Biochemist: The target is a BON domain-containing protein from Streptomyces: MIGDHGVLTGIVSRSDLLETFVRSDVEIRGEVERDVLGRILGLEKGTVAVEVREGAVTLRGPVPDPRLVPVAVGLCQGVEGVVAVDAHLAAVRAD

The starting minibinder is: HNPSSNEALLIEAAKLIASSLSEGDKPIFFALIRNVEDAAESGEDAEKEARRLLRVIARRLKAQQ

Here is the predicted structure of the unmutated complex.
């Protein structure tokens, strides 16, 4: 009584996990840069630097209002695959 | 003739919740809502952005209570 259909699945190789992890960091960075910083926060491209490593997002740069710091963190936490957010954001006003 | 109905509902919900924020927070969050609304009106798919912003606004309101 052996069905062969139950043998075809259920094995996840280490290389498959690694490929998924690497592509997720690139995708996360793109979403943060485009969707969070650009569309929601309205920041000019390149104003805030985004680094992503193993789902940990690091933000560095100026924001126009200090209240945007917790907002940026909260928005990044909502991006799929993000496991941590480290923000080095500082309020800067045009004088 | 309308953009995504989920997107529009999320934007309107964000406006509703933001209207209950402190007077200091309202201008900030309404400016962010406007940015998402502008993207949606230009024909971009902004449903994920609207959902993320709504979640953040809701958390902000809860923290003020």
């Amino acid at each position: 009584m052996i069905g062969d259909h139950g043998v075809l699945t259920g094995i996840v190789s280490r290389s498959d996990l690694l490929e998924t992890f690497v592509r997720s960091d690139v995708e996360i960075r793109g979403e943060v840069e485009r969707d969070v910083l650009g569309r929601i926060l309205g920041l000019e491209k390149g104003t805030v630097a985004v680094e992503v490593r193993e789902g940990a997002v690091t933000l560095r740069g100026p924001v126009p209002d200090p209240r945007l710091v917790p907002v940026a963190v909260g928005l990044c936490q909502g991006v799929e695959g993000v496991v941590a957010v480290d923000a080095h954001l500082a309020a800067v006003r045009a004088d | 003739h309308n953009p995504s109905s989920n997107e529009a509902l999320l934007i309107e919900a964000a406006k509703l919740i933001a209207s209950s924020l402190s007077e200091g927070d309202k201008p900030i969050f309404f400016a962010l809502i406007r940015n998402v609304e502008d993207a949606a009106e230009s024909g971009e798919d902004a449903e994920k952005e609207a959902r993320r912003l709504l979640r953040v606004i809701a958390r902000r309101l809860k923290a003020q209570q």

All structures and effects on binding here are computed, not measured.

The binder's Leu32, in helix 2, rests against the target's Ile40, Leu41 and Leu68, while its loop residue Glu44 forms a salt bridge with target Arg39. Is the L32V+E44D variant a stronger binder?

Structural biologist: No, it's predicted to be weaker. Val32 reaches only target Leu41, and Asp44 touches Arg39 without the salt bridge. Both side chains are shorter, so either may lack the necessary reach. The starting design remains the incumbent, our best so far.

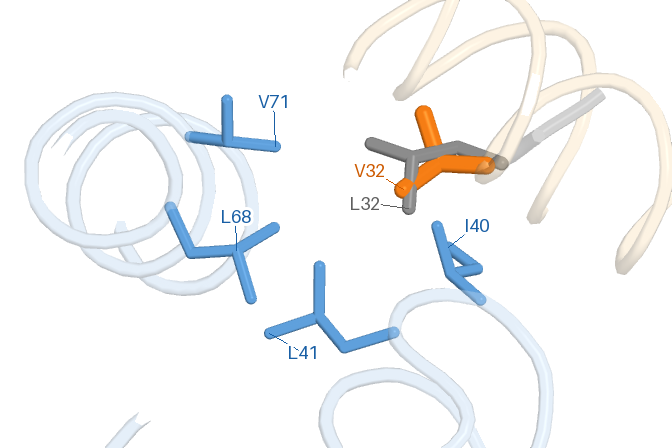
L32V is shown with the old side chain gray, the new one orange, and target Ile40, Leu41, Leu68 and Val71 blue. In every panel, a dashed line is a polar contact in that particular model; only those that persist from model to model count as bonds in the text.

Biochemist: At those same positions, tell me plainly whether L32Y+E44D helps or harms binding.

Structural biologist: It harms predicted binding badly, leaving no reliable pose. Tyrosine may be too bulky and polar for leucine's hydrophobic patch, though Asp44 could contribute.

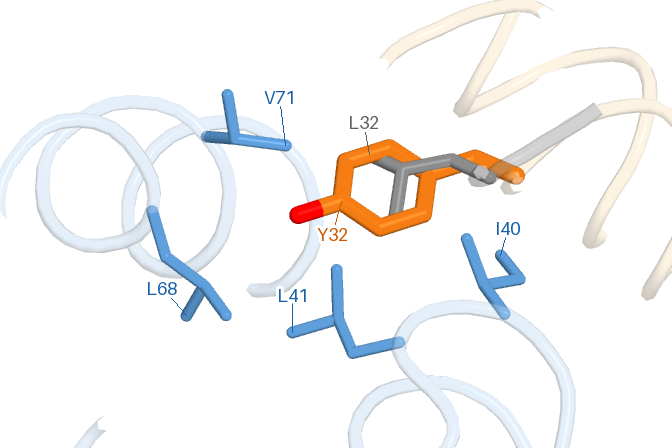
L32Y is shown beside target Ile40, Leu41, Leu68 and Val71.

Biochemist: Binder Val56, in helix 3, sits against target Val71, Gly74 and Leu75. Would V56D bind any differently from the incumbent?

Structural biologist: Yes, far more weakly, by prediction, and its placement is uncertain. The likely cost is burying a negative charge against a nonpolar stretch of target helix.

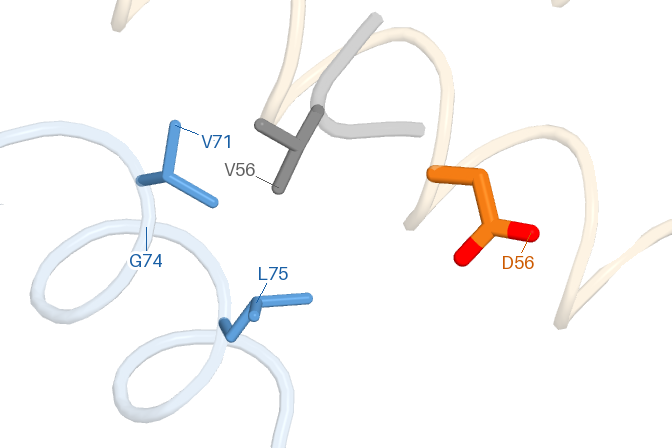
V56D appears with target Val71, Gly74 and Leu75.

Biochemist: Binder Asn35, in helix 2, hydrogen-bonds to the backbone of target Ile40. Binder Arg59, in helix 3, bonds to the target's Gly74 backbone and Gln77. If the incumbent acquires N35L+R59N, which way does binding move?

Structural biologist: Sharply downward, the prediction says, with no dependable complex. Leucine's side chain cannot hydrogen-bond and asparagine lacks arginine's reach, so either could be responsible.

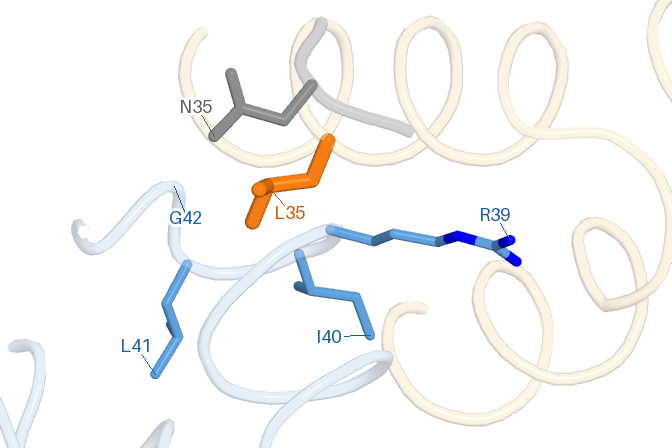
N35L is overlaid on the earlier pose, near target Arg39, Ile40, Leu41 and Gly42.

Biochemist: Asp45, in the binder's loop, hydrogen-bonds through its backbone to target Arg39. Does D45E make this a weaker binder?

Structural biologist: Yes, much weaker as modelled, with no trustworthy pose. The contacts don't explain it, since glutamate keeps both the charge and the backbone.

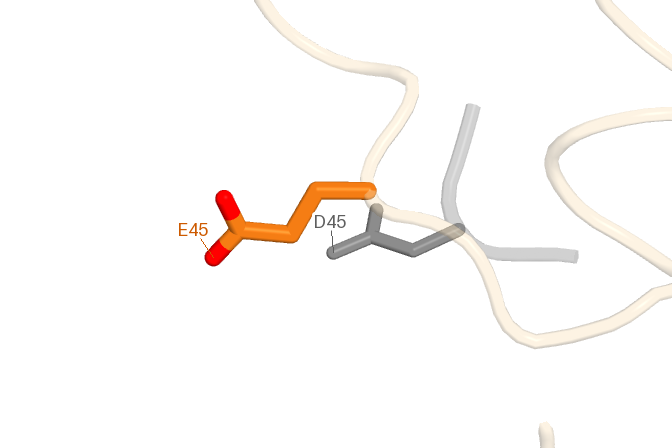
D45E is shown with no target residue close enough to draw.

Biochemist: Binder Phe29, in helix 2, touches target Val71. Binder Glu49, in helix 3, lies against target Asp35, Arg39 and Ile40, salt-bridging the arginine but sharing the aspartate's charge. Is F29R+E49R worth it?

Structural biologist: Probably not; binding is predicted to fall steeply, and the new contacts are uncertain. Arg29 may put charge on a hydrophobic surface, while Arg49 may repel target Arg39.

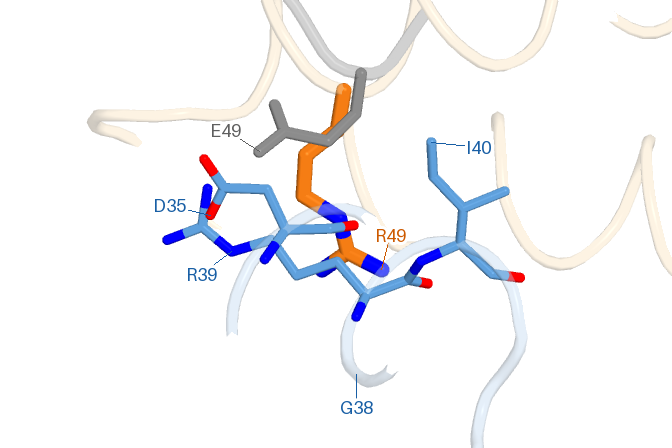
E49R is overlaid on the earlier pose, near target Asp35, Gly38, Arg39 and Ile40.

Biochemist: Binder Ile28, in helix 2, leans on target Arg67. Is the I28F variant a stronger binder?

Structural biologist: Yes, it's predicted to be stronger. Phe28 keeps target Arg67 and adds Asp65, Leu68 and Val71, so the broad ring probably covers surface that isoleucine leaves open. Elsewhere, binder Leu53 picks up target Leu75, while binder Leu32 loses target Leu68. This variant becomes the incumbent.

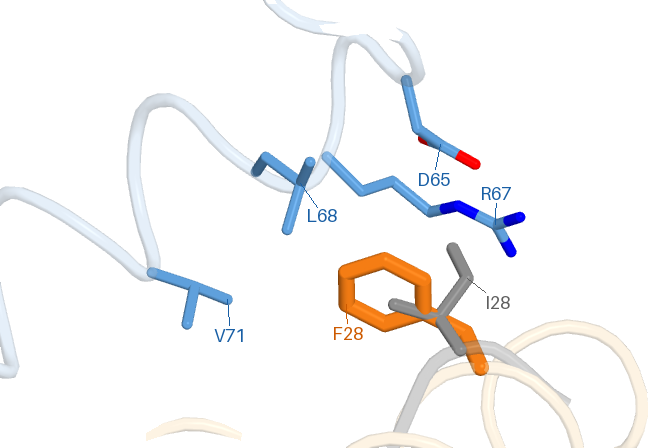
I28F appears among target Asp65, Arg67, Leu68 and Val71.

Biochemist: Binder Asn35 touches target Ile40 and bonds to its backbone, and binder Val56 still meets target Val71, Gly74 and Leu75. Does N35R+V56S help or harm?

Structural biologist: It harms computed binding severely, and no convincing arrangement emerges. Serine offers little nonpolar surface, and arginine may be too long for asparagine's hydrogen bond. Their effects can't be separated.

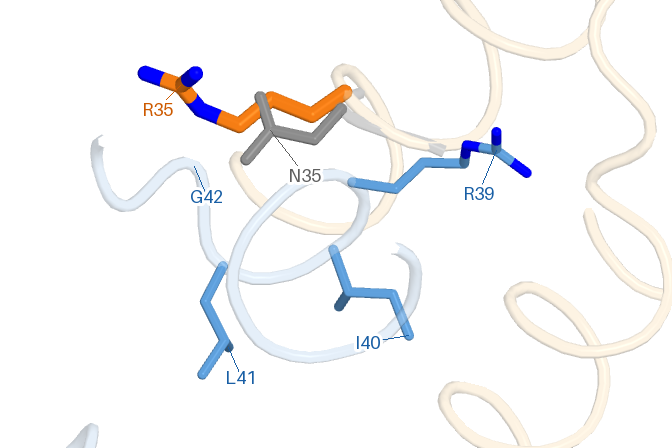
N35R is overlaid on the earlier pose, beside target Arg39, Ile40, Leu41 and Gly42.

Biochemist: Binder Glu49 still pairs with target Arg39, and Leu53, a turn along the same helix, contacts target Ile40 and Leu75. Would E49N+L53Y bind any differently?

Structural biologist: Yes, far more weakly in the prediction, with the pose unresolved. Asparagine cannot keep the salt bridge, and tyrosine may crowd the space leucine occupies.

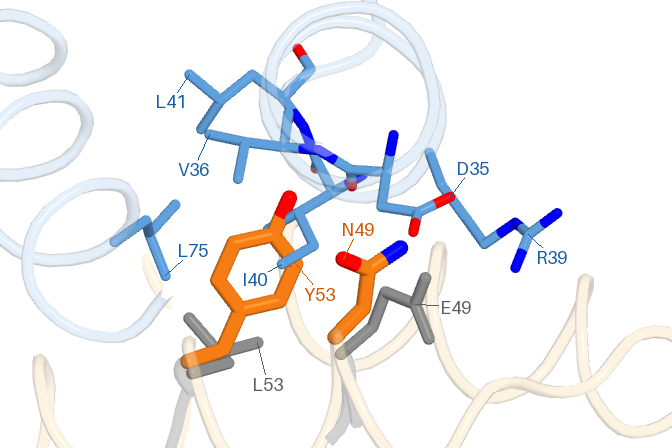
E49N+L53Y is overlaid on the earlier pose, with target residues including Asp35, Arg39, Ile40 and Leu75.

Biochemist: Binder Leu32 now contacts target Leu41, and binder Glu49 remains against target Asp35, Arg39 and Ile40. Suppose the incumbent acquires L32W+E49I: where does binding go?

Structural biologist: Most likely far downward; the prediction cannot place the binder reliably. Tryptophan may overfill position 32, as suspected for tyrosine, but neither ring is tested alone.

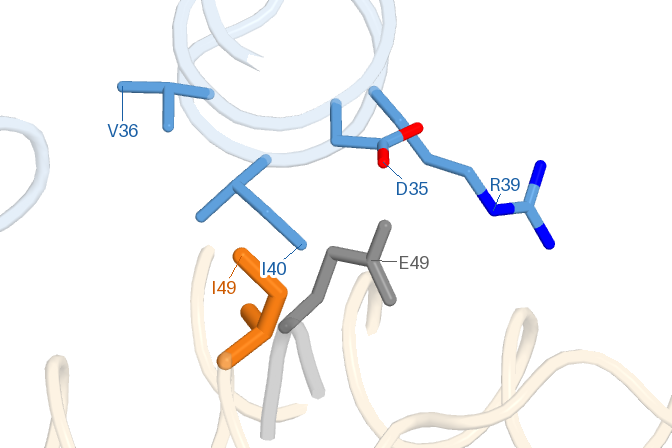
E49I is shown near target Asp35, Val36, Arg39 and Ile40.

Biochemist: Binder Arg60, in helix 3, has no lasting target contact, and Glu49 sits as before. Does E49I+R60W make this a weaker binder?

Structural biologist: No, a stronger one is predicted. Ile49 lies against target Asp35, Arg39 and Ile40, giving up the salt bridge but removing the like-charge pairing. Trp60 reaches target Arg67, Pro70 and Val71. Binder Arg52 gains a salt bridge to target Asp35, although binder Ala39 and Asp45 lose target Arg39, and binder Leu53 loses target Ile40. Relieved repulsion, added aromatic contact or both could explain the gain. Both mutations join I28F in the incumbent.

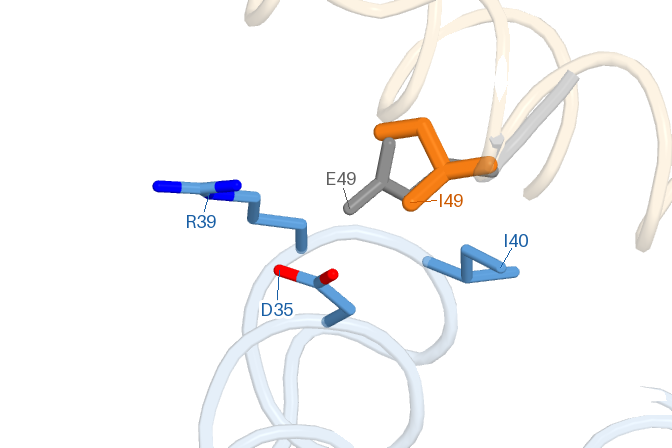
E49I appears beside target Asp35, Arg39 and Ile40.

Biochemist: I'm thinking about F29Y, where the binder's phenylalanine touches target Val71. Worth it?

Structural biologist: Probably not; a large drop in binding is predicted. Tyr29 still touches Val71, but binder Trp60 loses target Arg67, Pro70 and Val71. Accommodating the added hydroxyl may disturb the tryptophan's fit.

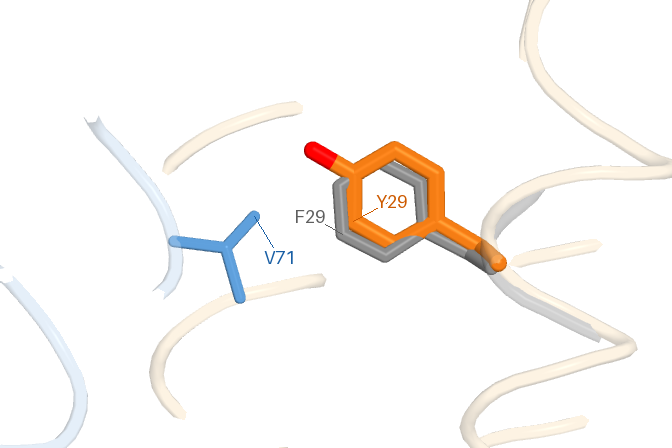
F29Y is shown with target Val71.

Biochemist: In binder helix 3, Lys48 only grazes target Glu31, and Ala58 has no consistent partner on the target. Is K48G+A58R a stronger binder?

Structural biologist: No, it's expected to be much weaker. Neither new residue steadily engages the target, so contacts don't explain the loss. Glycine might destabilize the helix.

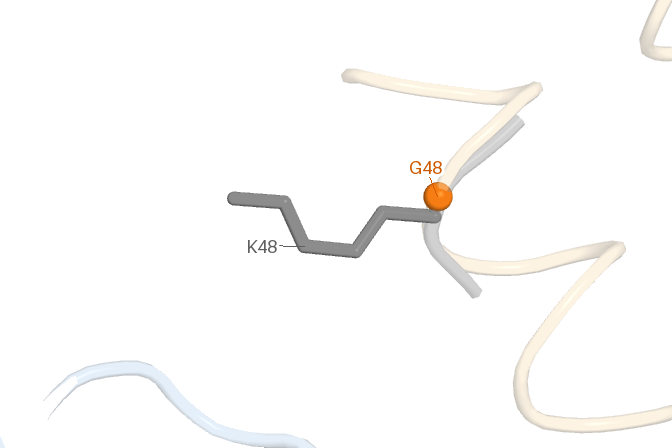
K48G is shown with the old binder laid onto the new pose and no target residue near enough to draw.

Biochemist: Binder Leu53 now just brushes target Ile40 and Leu75. Plainly, does L53F help or harm?

Structural biologist: It harms predicted binding greatly. Phe53 only skims Leu75. Binder Arg52 gains contact with target Gly78 but loses its salt bridge to Asp35, while target Arg39 loses its bridge to binder Glu44 and its contact with binder Ile49. The larger ring may shift how the helix sits.

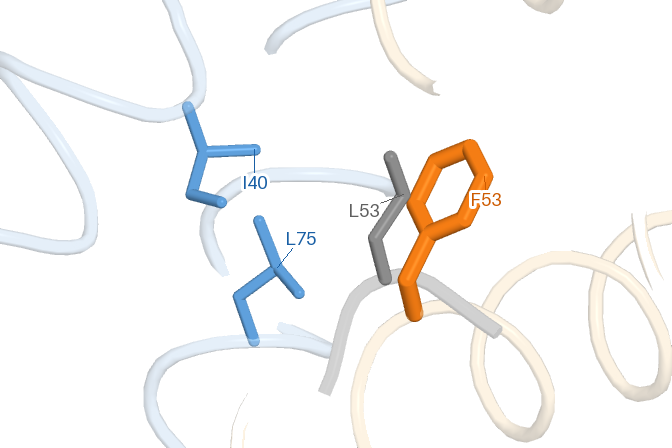
L53F appears with target Ile40 and Leu75.

Biochemist: The incumbent's Glu44 salt-bridges target Arg39. Would E44Q bind any differently?

Structural biologist: No, essentially no differently, as modelled. Gln44 touches Arg39 and hydrogen-bonds to it, and binder Leu53 regains target Ile40. A neutral polar partner of similar length seems sufficient. The incumbent keeps Glu44.

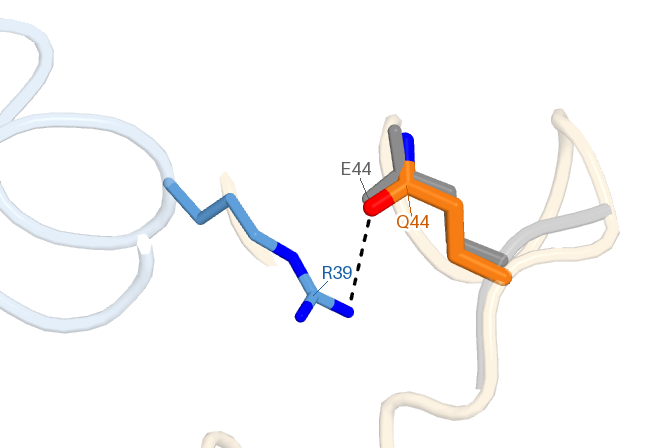
E44Q is shown beside target Arg39.

Biochemist: Binder Phe28 covers target Asp65, Arg67, Leu68 and Val71, while binder Leu53 lightly meets target Ile40 and Leu75. With F28M+L53F, which direction would binding move?

Structural biologist: Downward, according to the prediction. Met28 misses Val71 but keeps the rest, and Phe53 settles against Ile40. Binder Leu32, Val36 and Ala39 gain target Leu68, Ile40 and Arg39, respectively, yet binder Arg52 again loses its bridge to target Asp35. That loss or the missing ring at 28 may matter. The drop is smaller than with L53F alone, perhaps because flexible methionine lets the interface adjust.

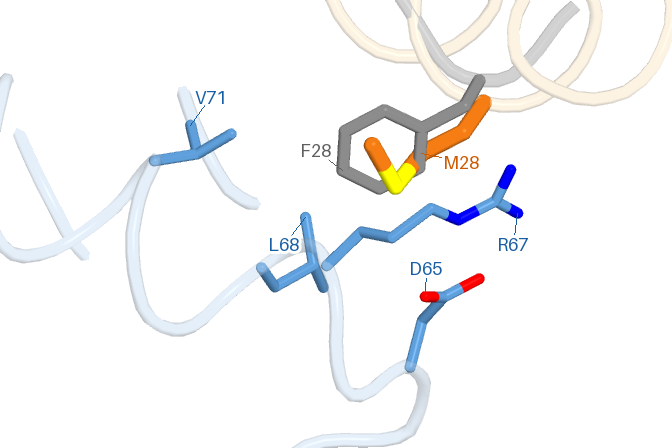
F28M appears among target Asp65, Arg67, Leu68 and Val71.

Biochemist: Binder Leu53 has those same light contacts, and Arg55, also in helix 3, just reaches target Gly78. Does L53G+R55K weaken binding?

Structural biologist: Yes, a large loss is predicted. Gly53 hardly meets target Leu75, and Lys55 makes no stable contact. Binder Ile49 loses target Arg39, binder Arg52 its bridge to target Asp35, and binder Trp60 its contact with target Val71. Glycine may loosen the helix carrying them all, though its effect isn't isolated.

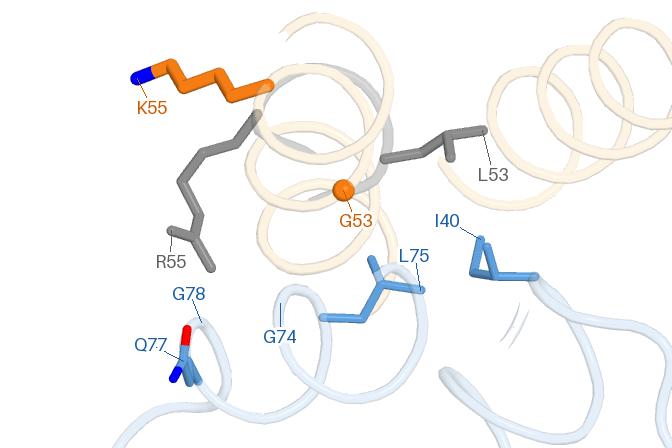
L53G+R55K is shown with target Ile40, Gly74, Leu75, Gln77 and Gly78.

Biochemist: Which design is best overall?

Structural biologist: The one carrying I28F+E49I+R60W, which has a confidently modelled interface and is predicted to bind far better than the start: HNPSSNEALLIEAAKLIASSLSEGDKPFFFALIRNVEDAAESGEDAEKIARRLLRVIARWLKAQQ

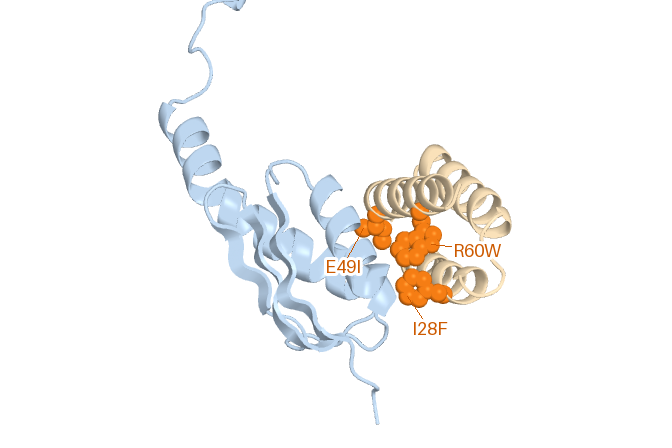
The final complex has the target pale blue, the binder pale orange, and side chains that differ from the start as orange spheres.

Biochemist: So what does this target want from a binder?

Structural biologist: The predictions favor broad nonpolar coverage of the target helix from Arg67 to Leu75. The binder supplies it through Phe28, Phe29, a compact Val56 and Trp60. Around target Ile40 and Leu41, they favor the binder's medium-sized aliphatic Leu32 and Ile49, with Asn35 bonding to the target backbone. Only Phe28 shows a gain on its own; Ile49 and Trp60 are supported as a pair.

Polar contacts complete the modelled interface. Binder Arg52 pairs with target Glu31 and Asp35 and touches Val79, while binder Asp25 and the Gly24 backbone hold target Arg67. Either glutamate or glutamine at binder position 44 suits target Arg39.

On the binder, the predictions argue against aspartate at 56, tyrosine at 29, phenylalanine at 53 and glutamate at 45. Less directly, paired mutations warn against resizing Leu32, replacing Asn35 or putting glycine in helix 3. They favor keeping Leu53 despite its slight contact, possibly because it helps position the neighbors that grip the target.